The target is the guanine nucleotide exchange factor MSS4 homolog from Aculeata.

Target sequence: MSANKDINILKDQDEKNKLKVYCTFCPSKMLNAGVARLVNIEFNLPYIHRKGEGEADQQELITDYWLVEDMYTFENIGVSHTVDNVKYLACADCERGPVGWHDVSTKKSYIALSRVKHE

Starting nanobody, numbered sequentially along the chain: QVQLQESGGGLVQPGGSLRLSCAASGRIPSNYDGSWFRQAPGKEREFVATARGSDGSTFYADSVQGRFTVSRDNAKNTVYLQMNSLKPEDTAVYYCAITWESGDTYLFFYWGQGTQVTVSS

Predicted complex (target, then binder):
């Protein structure tokens, strides 16, 4: 999805997610509408993989995220062990991730817009 | 998709009792941990109690120790919170959480939508 056009239709007047946030691989809903705020922050997020599959070292630079201030806001989420002061986030139902990252220092979570479905 | 449904909240007088239930729909591992949190108006969500699935041990916040009992029913995938000797300061929305570890990679969390408990004369 291209950046500026797709972003504008996904946020409300308060920069919150206008739509619910779902896993791209299964029907799991991770966030209700209106609970996360759009932010622009650069982070190299590893490519999506499923538990038990081979993992590449490759990462993707992603800049558009839903900021979630409190882990309790997620309807469901998977959280990895700490790697270089972050934890990776995954869908709890299908276990695919990373769909985002969690900053251990600030305790804030970031869900990549390009790695989730909005409905 | 696993979903959690809390029930059992309501209005109760000080000194009274309530029993909260949290039923999980869907398939979950039998060794899940079941936890309760609460959030009073204008306050941050705080831990209340947990029942560990692996060994059955329980843990409580100091504010509820001796008054609340957390438990699990594995056959029903249900977590309970028995609340006795309720006080006005126990008034809050109570949230259920279920967690488990899958493999060596991720710890998974599910959260309920909450049930209101009000303790007042």
């Amino acid at each position: 999805m291209s950046a500026n056009k797709d972003i504008n239709i996904l946020k409300d007047q308060d920069e919150k997610n206008k739509l619910k946030v779902y896993c791209t691989f299964c029907p799991s809903k991770m966030l209700n509408a209106g609970v996360a705020r759009l932010v622009n922050i650069e982070f190299n997020l590893p490519y999506i993989h499923r538990k038990g599959e081979g993992e590449a070292d490759q990462q993707e630079l992603i800049t558009d995220y839903w900021l979630v201030e409190d882990m309790y806001t997620f309807e469901n989420i998977g959280v990895s062990h700490t790697v270089d002061n972050v934890k990776y986030l995954a869908c709890a139902d299908c276990e695919r991730g990373p769909v985002g990252w969690h900053d251990v220092s600030t305790k804030k979570s970031y869900i990549a817009l390009s790695r989730v479905k909005h409905e | 998709q696993v979903q959690l449904q809390e029930s059992g909240g309501g209005l109760v007088q000080p000194g009274g009792s309530l029993r909260l239930s949290c039923a999980a729909s869907g398939r979950i591992p039998s060794n899940y941990d079941g936890s309760w949190f609460r959030q009073a108006p204008g306050k941050e969500r705080e831990f209340v109690a947990t029942a560990r699935g692996s060994d059955g041990s329980t843990f409580y916040a100091d504010s509820v120790q001796g008054r609340f009992t957390v438990s699990r029913d594995n056959a029903k995938n249900t977590v309970y919170l028995q609340m006795n000797s309720l006080k006005p300061e126990d008034t809050a929305v109570y949230y259920c959480a279920i967690t488990w570890e899958s493999g060596d990679t991720y710890l998974f969390f599910y959260w309920g939508q909450g049930t209101q408990v009000t303790v007042s004369s």

All structures and binding effects described here come from computation, and none was measured.

## Design 1: S30→K + L107→K

The S30→K + L107→K variant was predicted to bind about as tightly as the parent sequence, here the starting nanobody, which was retained. Binder position 30, in CDR1, made no lasting contact with either side chain. In CDR3, K107 preserved the leucine's main-chain hydrogen bond to target V79, an interaction that needs no particular side chain.

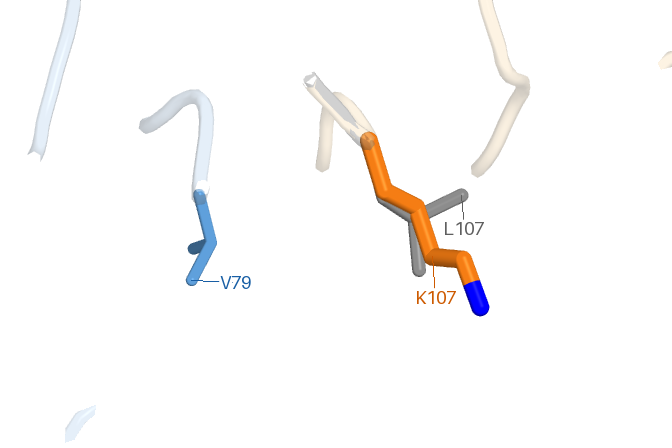
L107→K beside target V79, with the old side chain gray, the new one orange and target residues blue. The close-ups each come from a single predicted structure, whose polar contacts are dashed; a bond that most other predictions lack is treated as absent in the text.

## Design 2: S102→Y + L107→W

For S102→Y + L107→W, predicted binding deteriorated sharply. The parent's S102, in CDR3, had hydrogen-bonded to target K51 and E95, and a tyrosine may be too large for that polar niche. The variant could not be placed reliably, however, so neither edit could be singled out.

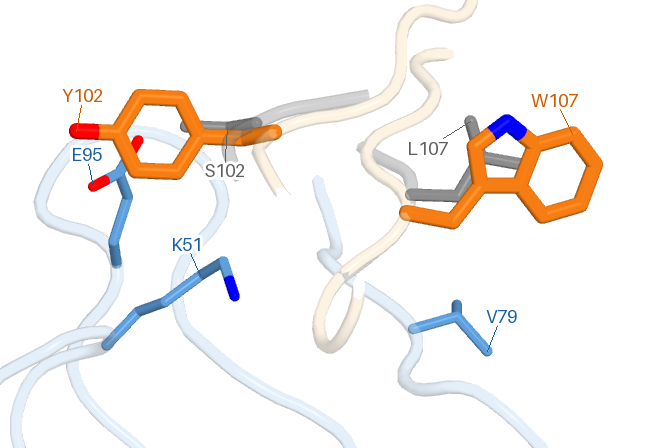
S102→Y and L107→W with target K51, V79 and E95.

## Design 3: F109→L

With F109→L, the modelled association was much weaker than in the parent sequence. F109 of CDR3 had formed a main-chain hydrogen bond with target I77 while resting against I77 and V79. No dependable pose emerged for leucine, suggesting that this version of the loop relied on the ring's larger hydrophobic surface.

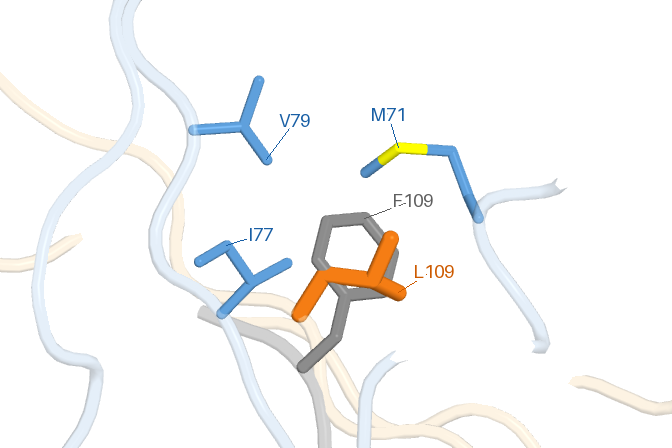
F109→L with target M71, I77 and V79.

## Design 4: Y106→N + F108→W

The Y106→N + F108→W variant was expected to bind far less tightly than the parent sequence. Binder Y106 had covered target G78, V79, S80, L89 and A90, while F108 lay against target G78, C91, A92 and E95. Asparagine may have surrendered too much surface, or tryptophan may have crowded its site; the pose was too uncertain to tell.

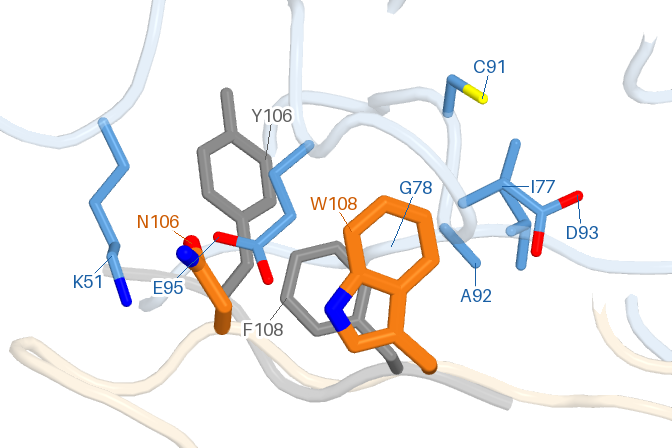
Y106→N and F108→W, laid onto the parent's pose, with target K51, I77, G78, C91, A92, D93 and E95.

## Design 5: F108→M

The F108→M complex was computed to be tighter, and this variant became the parent sequence. Methionine stayed against target A92 and E95 but gave up the ring's contacts with G78 and C91. Lost contacts hardly explain a gain, though a slender, flexible chain may fit this site more easily than an aromatic ring.

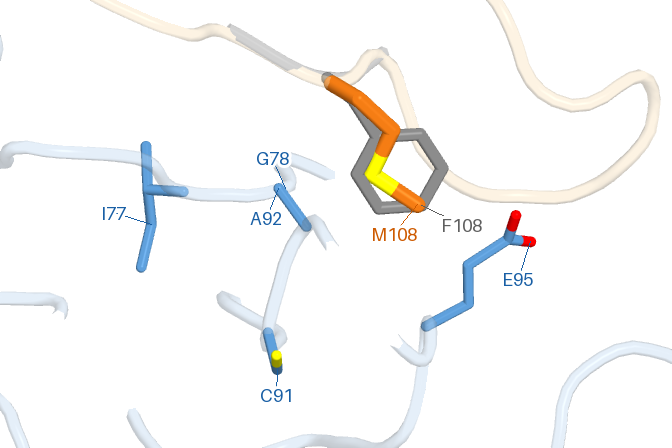
F108→M with target I77, G78, C91, A92 and E95.

## Design 6: T105→G + Y106→W + L107→E

For T105→G + Y106→W + L107→E, predicted binding improved, and all three CDR3 edits were carried forward. T105 had grazed target V79, S80 and H81, whereas glycine brushed only H81. W106 covered the same target residues as the tyrosine, G78 to S80 and Y88 to A90, and E107 kept the backbone bond to target V79. A broader ring or a more pliable loop could have helped, but their effects were not separated.

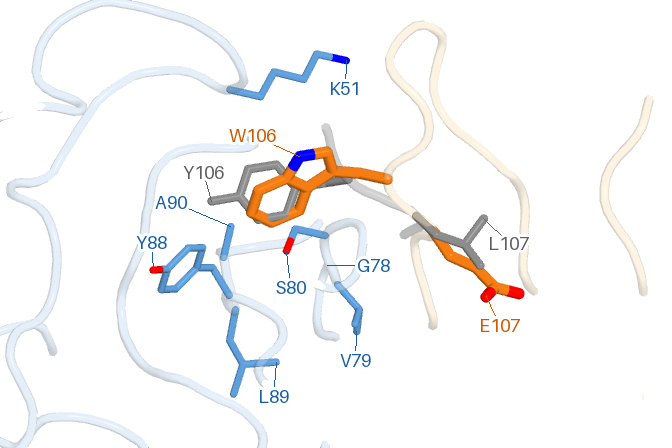
Y106→W and L107→E with target K51, G78, V79, S80, Y88, L89 and A90.

## Design 7: S102→L + Y110→K

In the S102→L + Y110→K variant, the computed interaction was weaker than in the parent sequence. Y110 of CDR3 had lain against target N76, A92 and D93, hydrogen-bonding to the backbone of the latter two and to the D93 side chain. Lysine kept the N76 contact and formed a salt bridge with D93, while L102 reached target E95, which serine no longer engaged in this parent. Apparently these gains did not replace the tyrosine's network, although L102 may have carried its own cost.

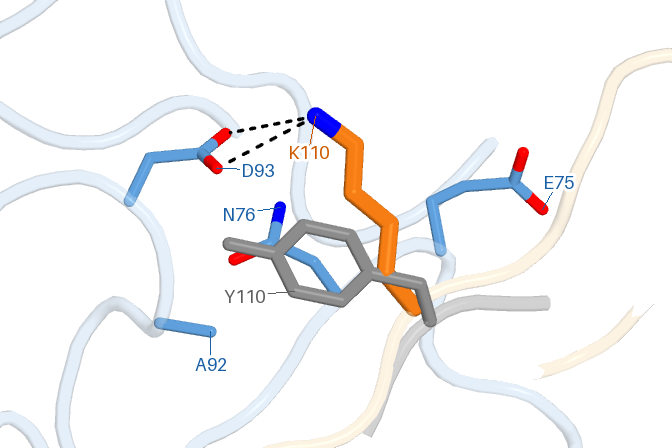
Y110→K with target E75, N76, A92 and D93.

## Design 8: F109→L + Y110→A

The F109→L + Y110→A variant was expected to hold the target less tightly than the parent sequence. L109 retained the main-chain bond to target I77 but lost the contact with V79. A110 merely skimmed target E75 and N76, with none of the tyrosine's hydrogen bonds. Binder W100 and S102 picked up contacts with target A92 and E95, respectively, seemingly too little to compensate.

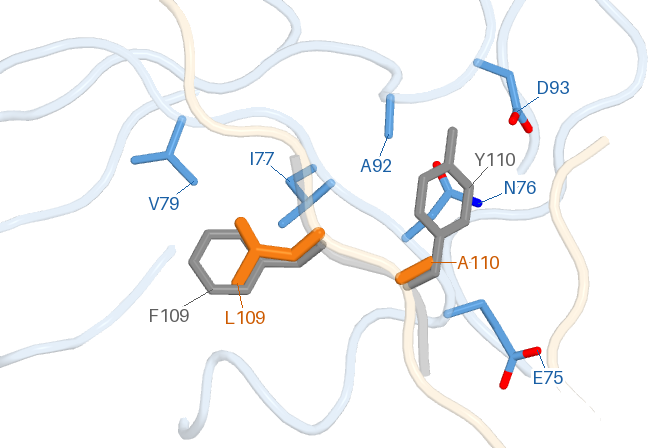
F109→L and Y110→A with target E75, N76, I77, V79, A92 and D93.

## Design 9: Y110→N

The Y110→N complex was predicted to be looser than the parent's. Asparagine made only glancing contact with target E75, N76, A92 and D93, and the hydrogen bonds disappeared. This lone edit suggested that polarity is insufficient here: tyrosine offers both a flat packing surface and a hydroxyl with long reach.

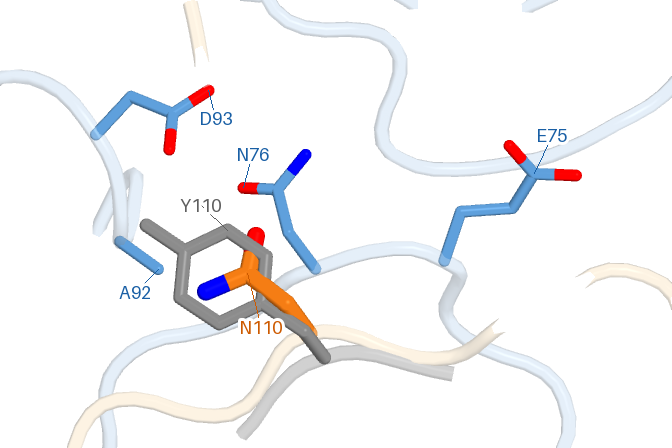
Y110→N with target E75, N76, A92 and D93.

## Design 10: P29→A + E107→W

For P29→A + E107→W, modelled binding improved, giving a new parent sequence. Binder position 29, in CDR1, remained clear of the target, and W107 kept the backbone bond to target V79. Nearby, binder G105 gained a main-chain hydrogen bond with target H81, while framework Q1 left target D93. The longer backbone pairing may account for the gain, but either edit could have produced it.

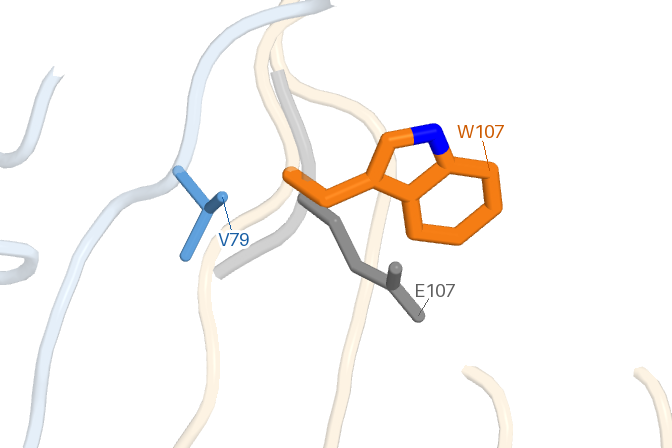
E107→W beside target V79.

## Design 11: G103→D + M108→K + F109→L

With G103→D + M108→K + F109→L, the predicted association was far weaker than in the parent sequence. D103 lost the glycine's faint contact with target K51. K108 gave up target G78 but added a salt bridge to E95 and a hydrogen bond to the A92 backbone, and L109 exchanged target V79 for Y72. Elsewhere, binder D104 paired with target K51, and framework V2 lost its bond to target D93. The new charge pairs perhaps failed to repay the cost of shedding water, though no single edit could be blamed.

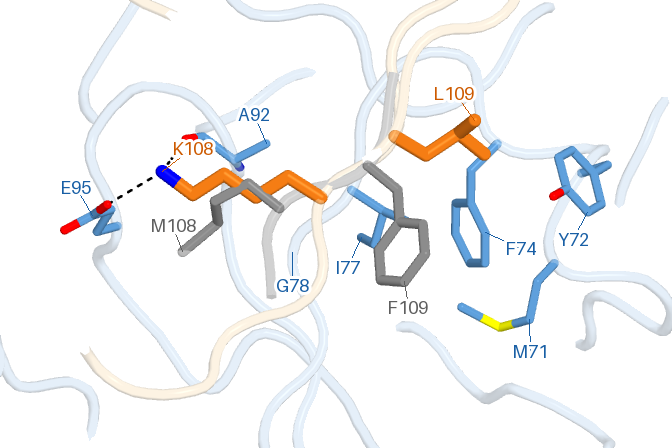
M108→K and F109→L with target M71, Y72, F74, I77, G78, A92 and E95.

## Design 12: W107→E + F109→L

The W107→E + F109→L variant was expected to bind less tightly than the parent sequence. Both positions kept their backbone bonds, to target V79 and I77 respectively, and L109 lay against both residues. Binder G105 lost its bond to target H81, however, consistent with that bond contributing to the parent's advantage.

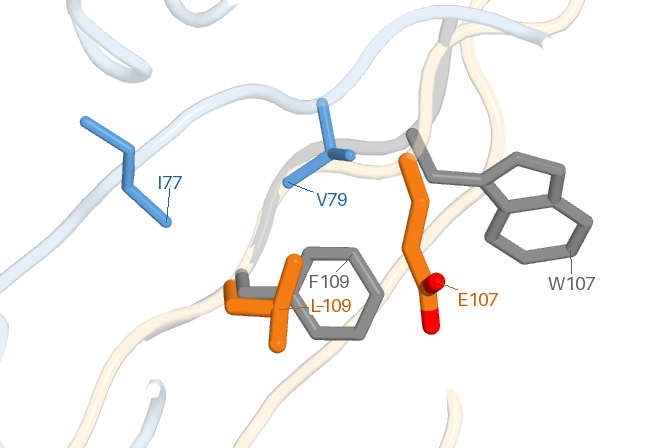
W107→E and F109→L with target I77 and V79.

## Design 13: T99→L + F109→L

The T99→L + F109→L complex was computed to be looser than the parent's. In CDR3, L99 just reached target Y72, where threonine had made no stable contact, and L109 moved from target V79 to Y72, F74 and I77. Binder R45 and D104 formed salt bridges with target E75 and K51, while binder Q1 and V2 lost their hold on target P27, S28 and D93. These mixed changes offered no clear explanation.

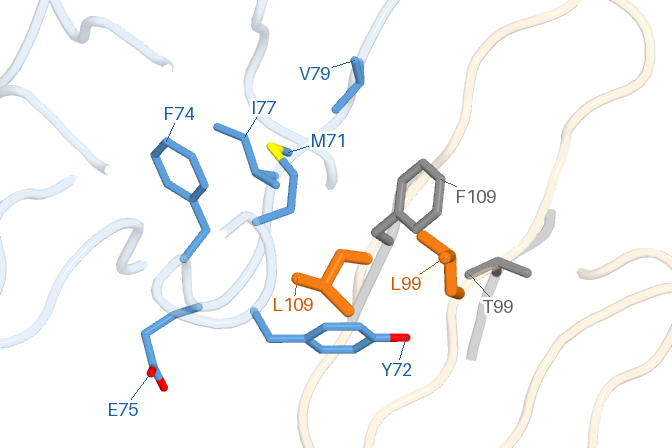
T99→L and F109→L with target M71, Y72, F74, E75, I77 and V79.

## Design 14: S102→D + F109→L

For S102→D + F109→L, predicted binding fell steeply. In this parent, S102 hydrogen-bonded to target E95 and, through its backbone, to K51. Aspartate traded those bonds for a salt bridge with K51, while L109 again left target V79 for Y72 and I77. The site may prefer a small neutral residue, since it presents an acid as well as a base.

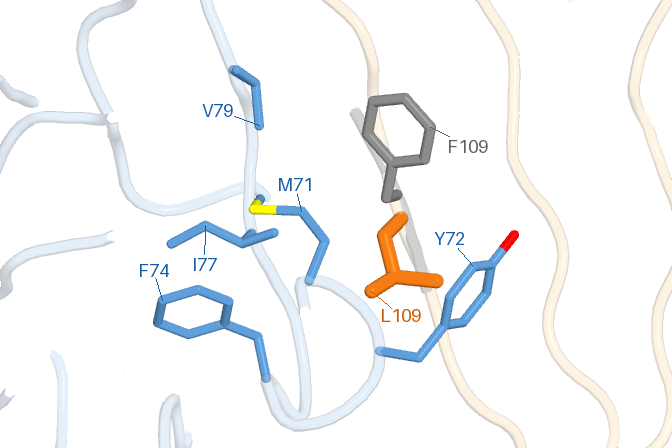
F109→L with target M71, Y72, F74, I77 and V79.

## Design 15: G105→A

In the G105→A variant, the modelled interaction was much weaker than in the parent sequence. The main-chain bond to target H81 vanished, leaving only light contact with V79, S80 and H81. So large a penalty for a methyl group suggested that the loop needed glycine's conformational freedom or its lack of bulk.

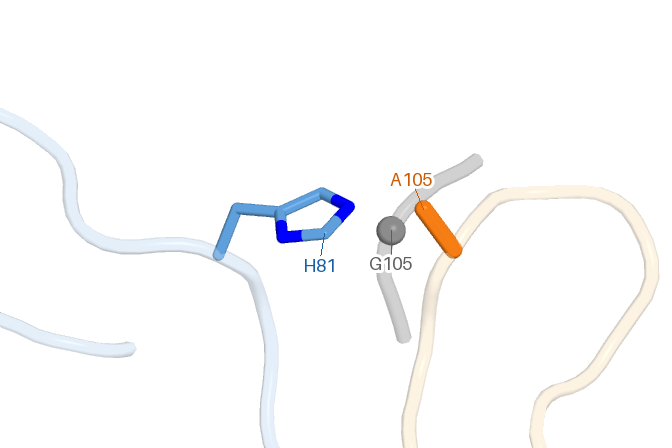
G105→A beside target H81.

## Design 16: G105→I + F109→M + Y110→K

The G105→I + F109→M + Y110→K variant was expected to bind far less tightly than the parent sequence. The replaced residues had bonded to target H81, to I77, and to A92 and D93, respectively. No trustworthy pose was obtained, but the result agreed with the earlier penalties for replacing G105 or Y110.

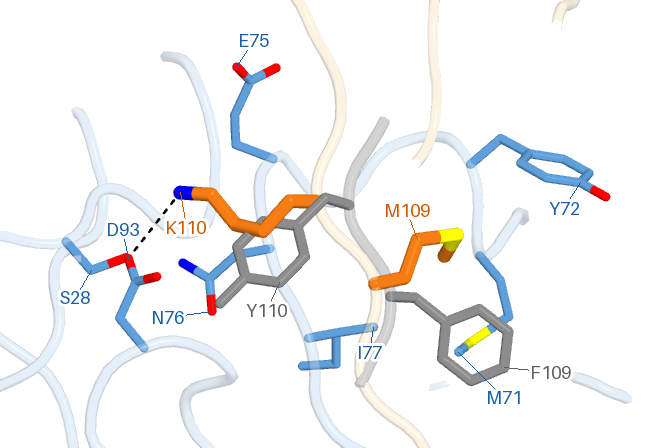
F109→M and Y110→K with target S28, M71, Y72, E75, N76, I77 and D93.

## Design 17: W100→F + F109→L

The W100→F + F109→L complex was predicted to be tighter, and both edits entered the parent sequence. Neither aromatic at CDR3 position 100 touched the target consistently. L109 kept its backbone bond to target I77 and shifted from V79 to Y72 and I77, with binder T99 also meeting Y72. The R45 and D104 salt bridges returned, and the binder's N-terminus lost contacts. Much the same had happened in designs 13 and 14, so contacts alone did not explain the gain; the smaller F100 may have let the loop settle around leucine.

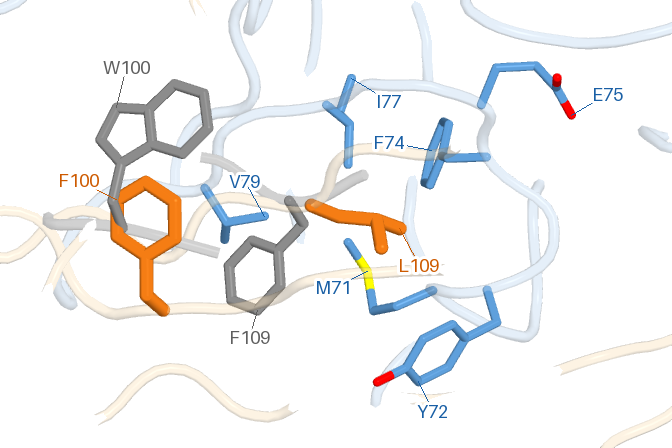
W100→F and F109→L with target M71, Y72, F74, E75, I77 and V79.

## Design 18: S102→D + W107→E

For S102→D + W107→E, computed binding deteriorated greatly. D102 turned a slight contact with target K51 into a salt bridge. E107 kept the backbone bond to target V79 but lost the tryptophan's packing against M71 and V79. Losing that hydrophobic cover, placing an acid at 102, or both could have been responsible.

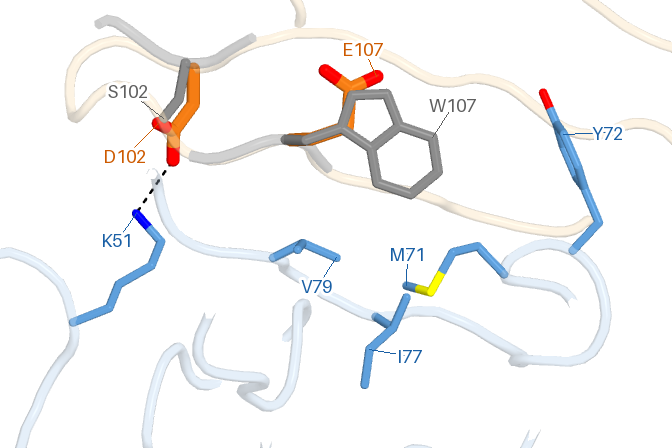
S102→D and W107→E with target K51, M71, Y72, I77 and V79.

## What the predictions favor

Design 17 was the best overall, with a confidently modelled interface and far better predicted binding than the starting nanobody. It carried P29→A + W100→F + T105→G + Y106→W + L107→W + F108→M + F109→L.

Final sequence: QVQLQESGGGLVQPGGSLRLSCAASGRIASNYDGSWFRQAPGKEREFVATARGSDGSTFYADSVQGRFTVSRDNAKNTVYLQMNSLKPEDTAVYYCAITFESGDGWWMLYWGQGTQVTVSS

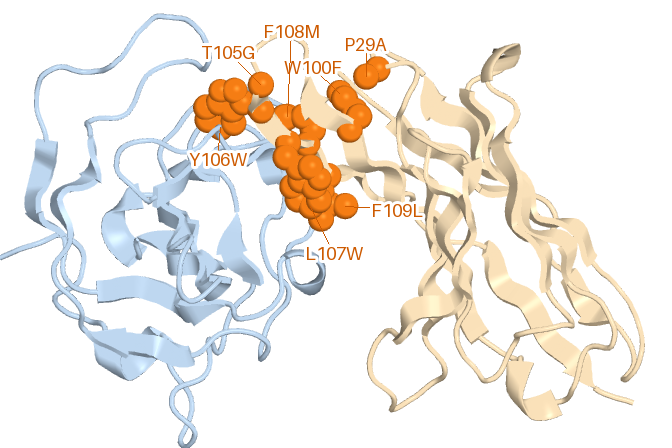
The whole final complex, with the target pale blue, the binder pale orange and side chains that differ from the start shown as orange spheres.

The predictions favor a CDR3 that runs along the target's I77–V79 strand, paired through the backbone of binder positions 107 and 109. Around that pairing they favor hydrophobic side chains: a large aromatic at 106 over target G78–S80 and A90, tryptophan at 107 against M71 and V79, and flexible methionine at 108 beside G78 and A92. Leucine at 109, facing target Y72 and I77, was favored only together with F100. Tyrosine was preferred at 110, against target N76 and A92, and glycine at 105. In the final model, framework F37 and W111 also covered target Y72, while binder R45 and D104 paired with target E75 and K51.

The models argue against adding a side chain at 105, making 110 shorter or charged, and replacing the small, neutral S102, although that serine was never changed alone. They also discourage introducing charges simply to make salt bridges: K108, K110 and D102 each formed one, and every design containing them lost predicted affinity.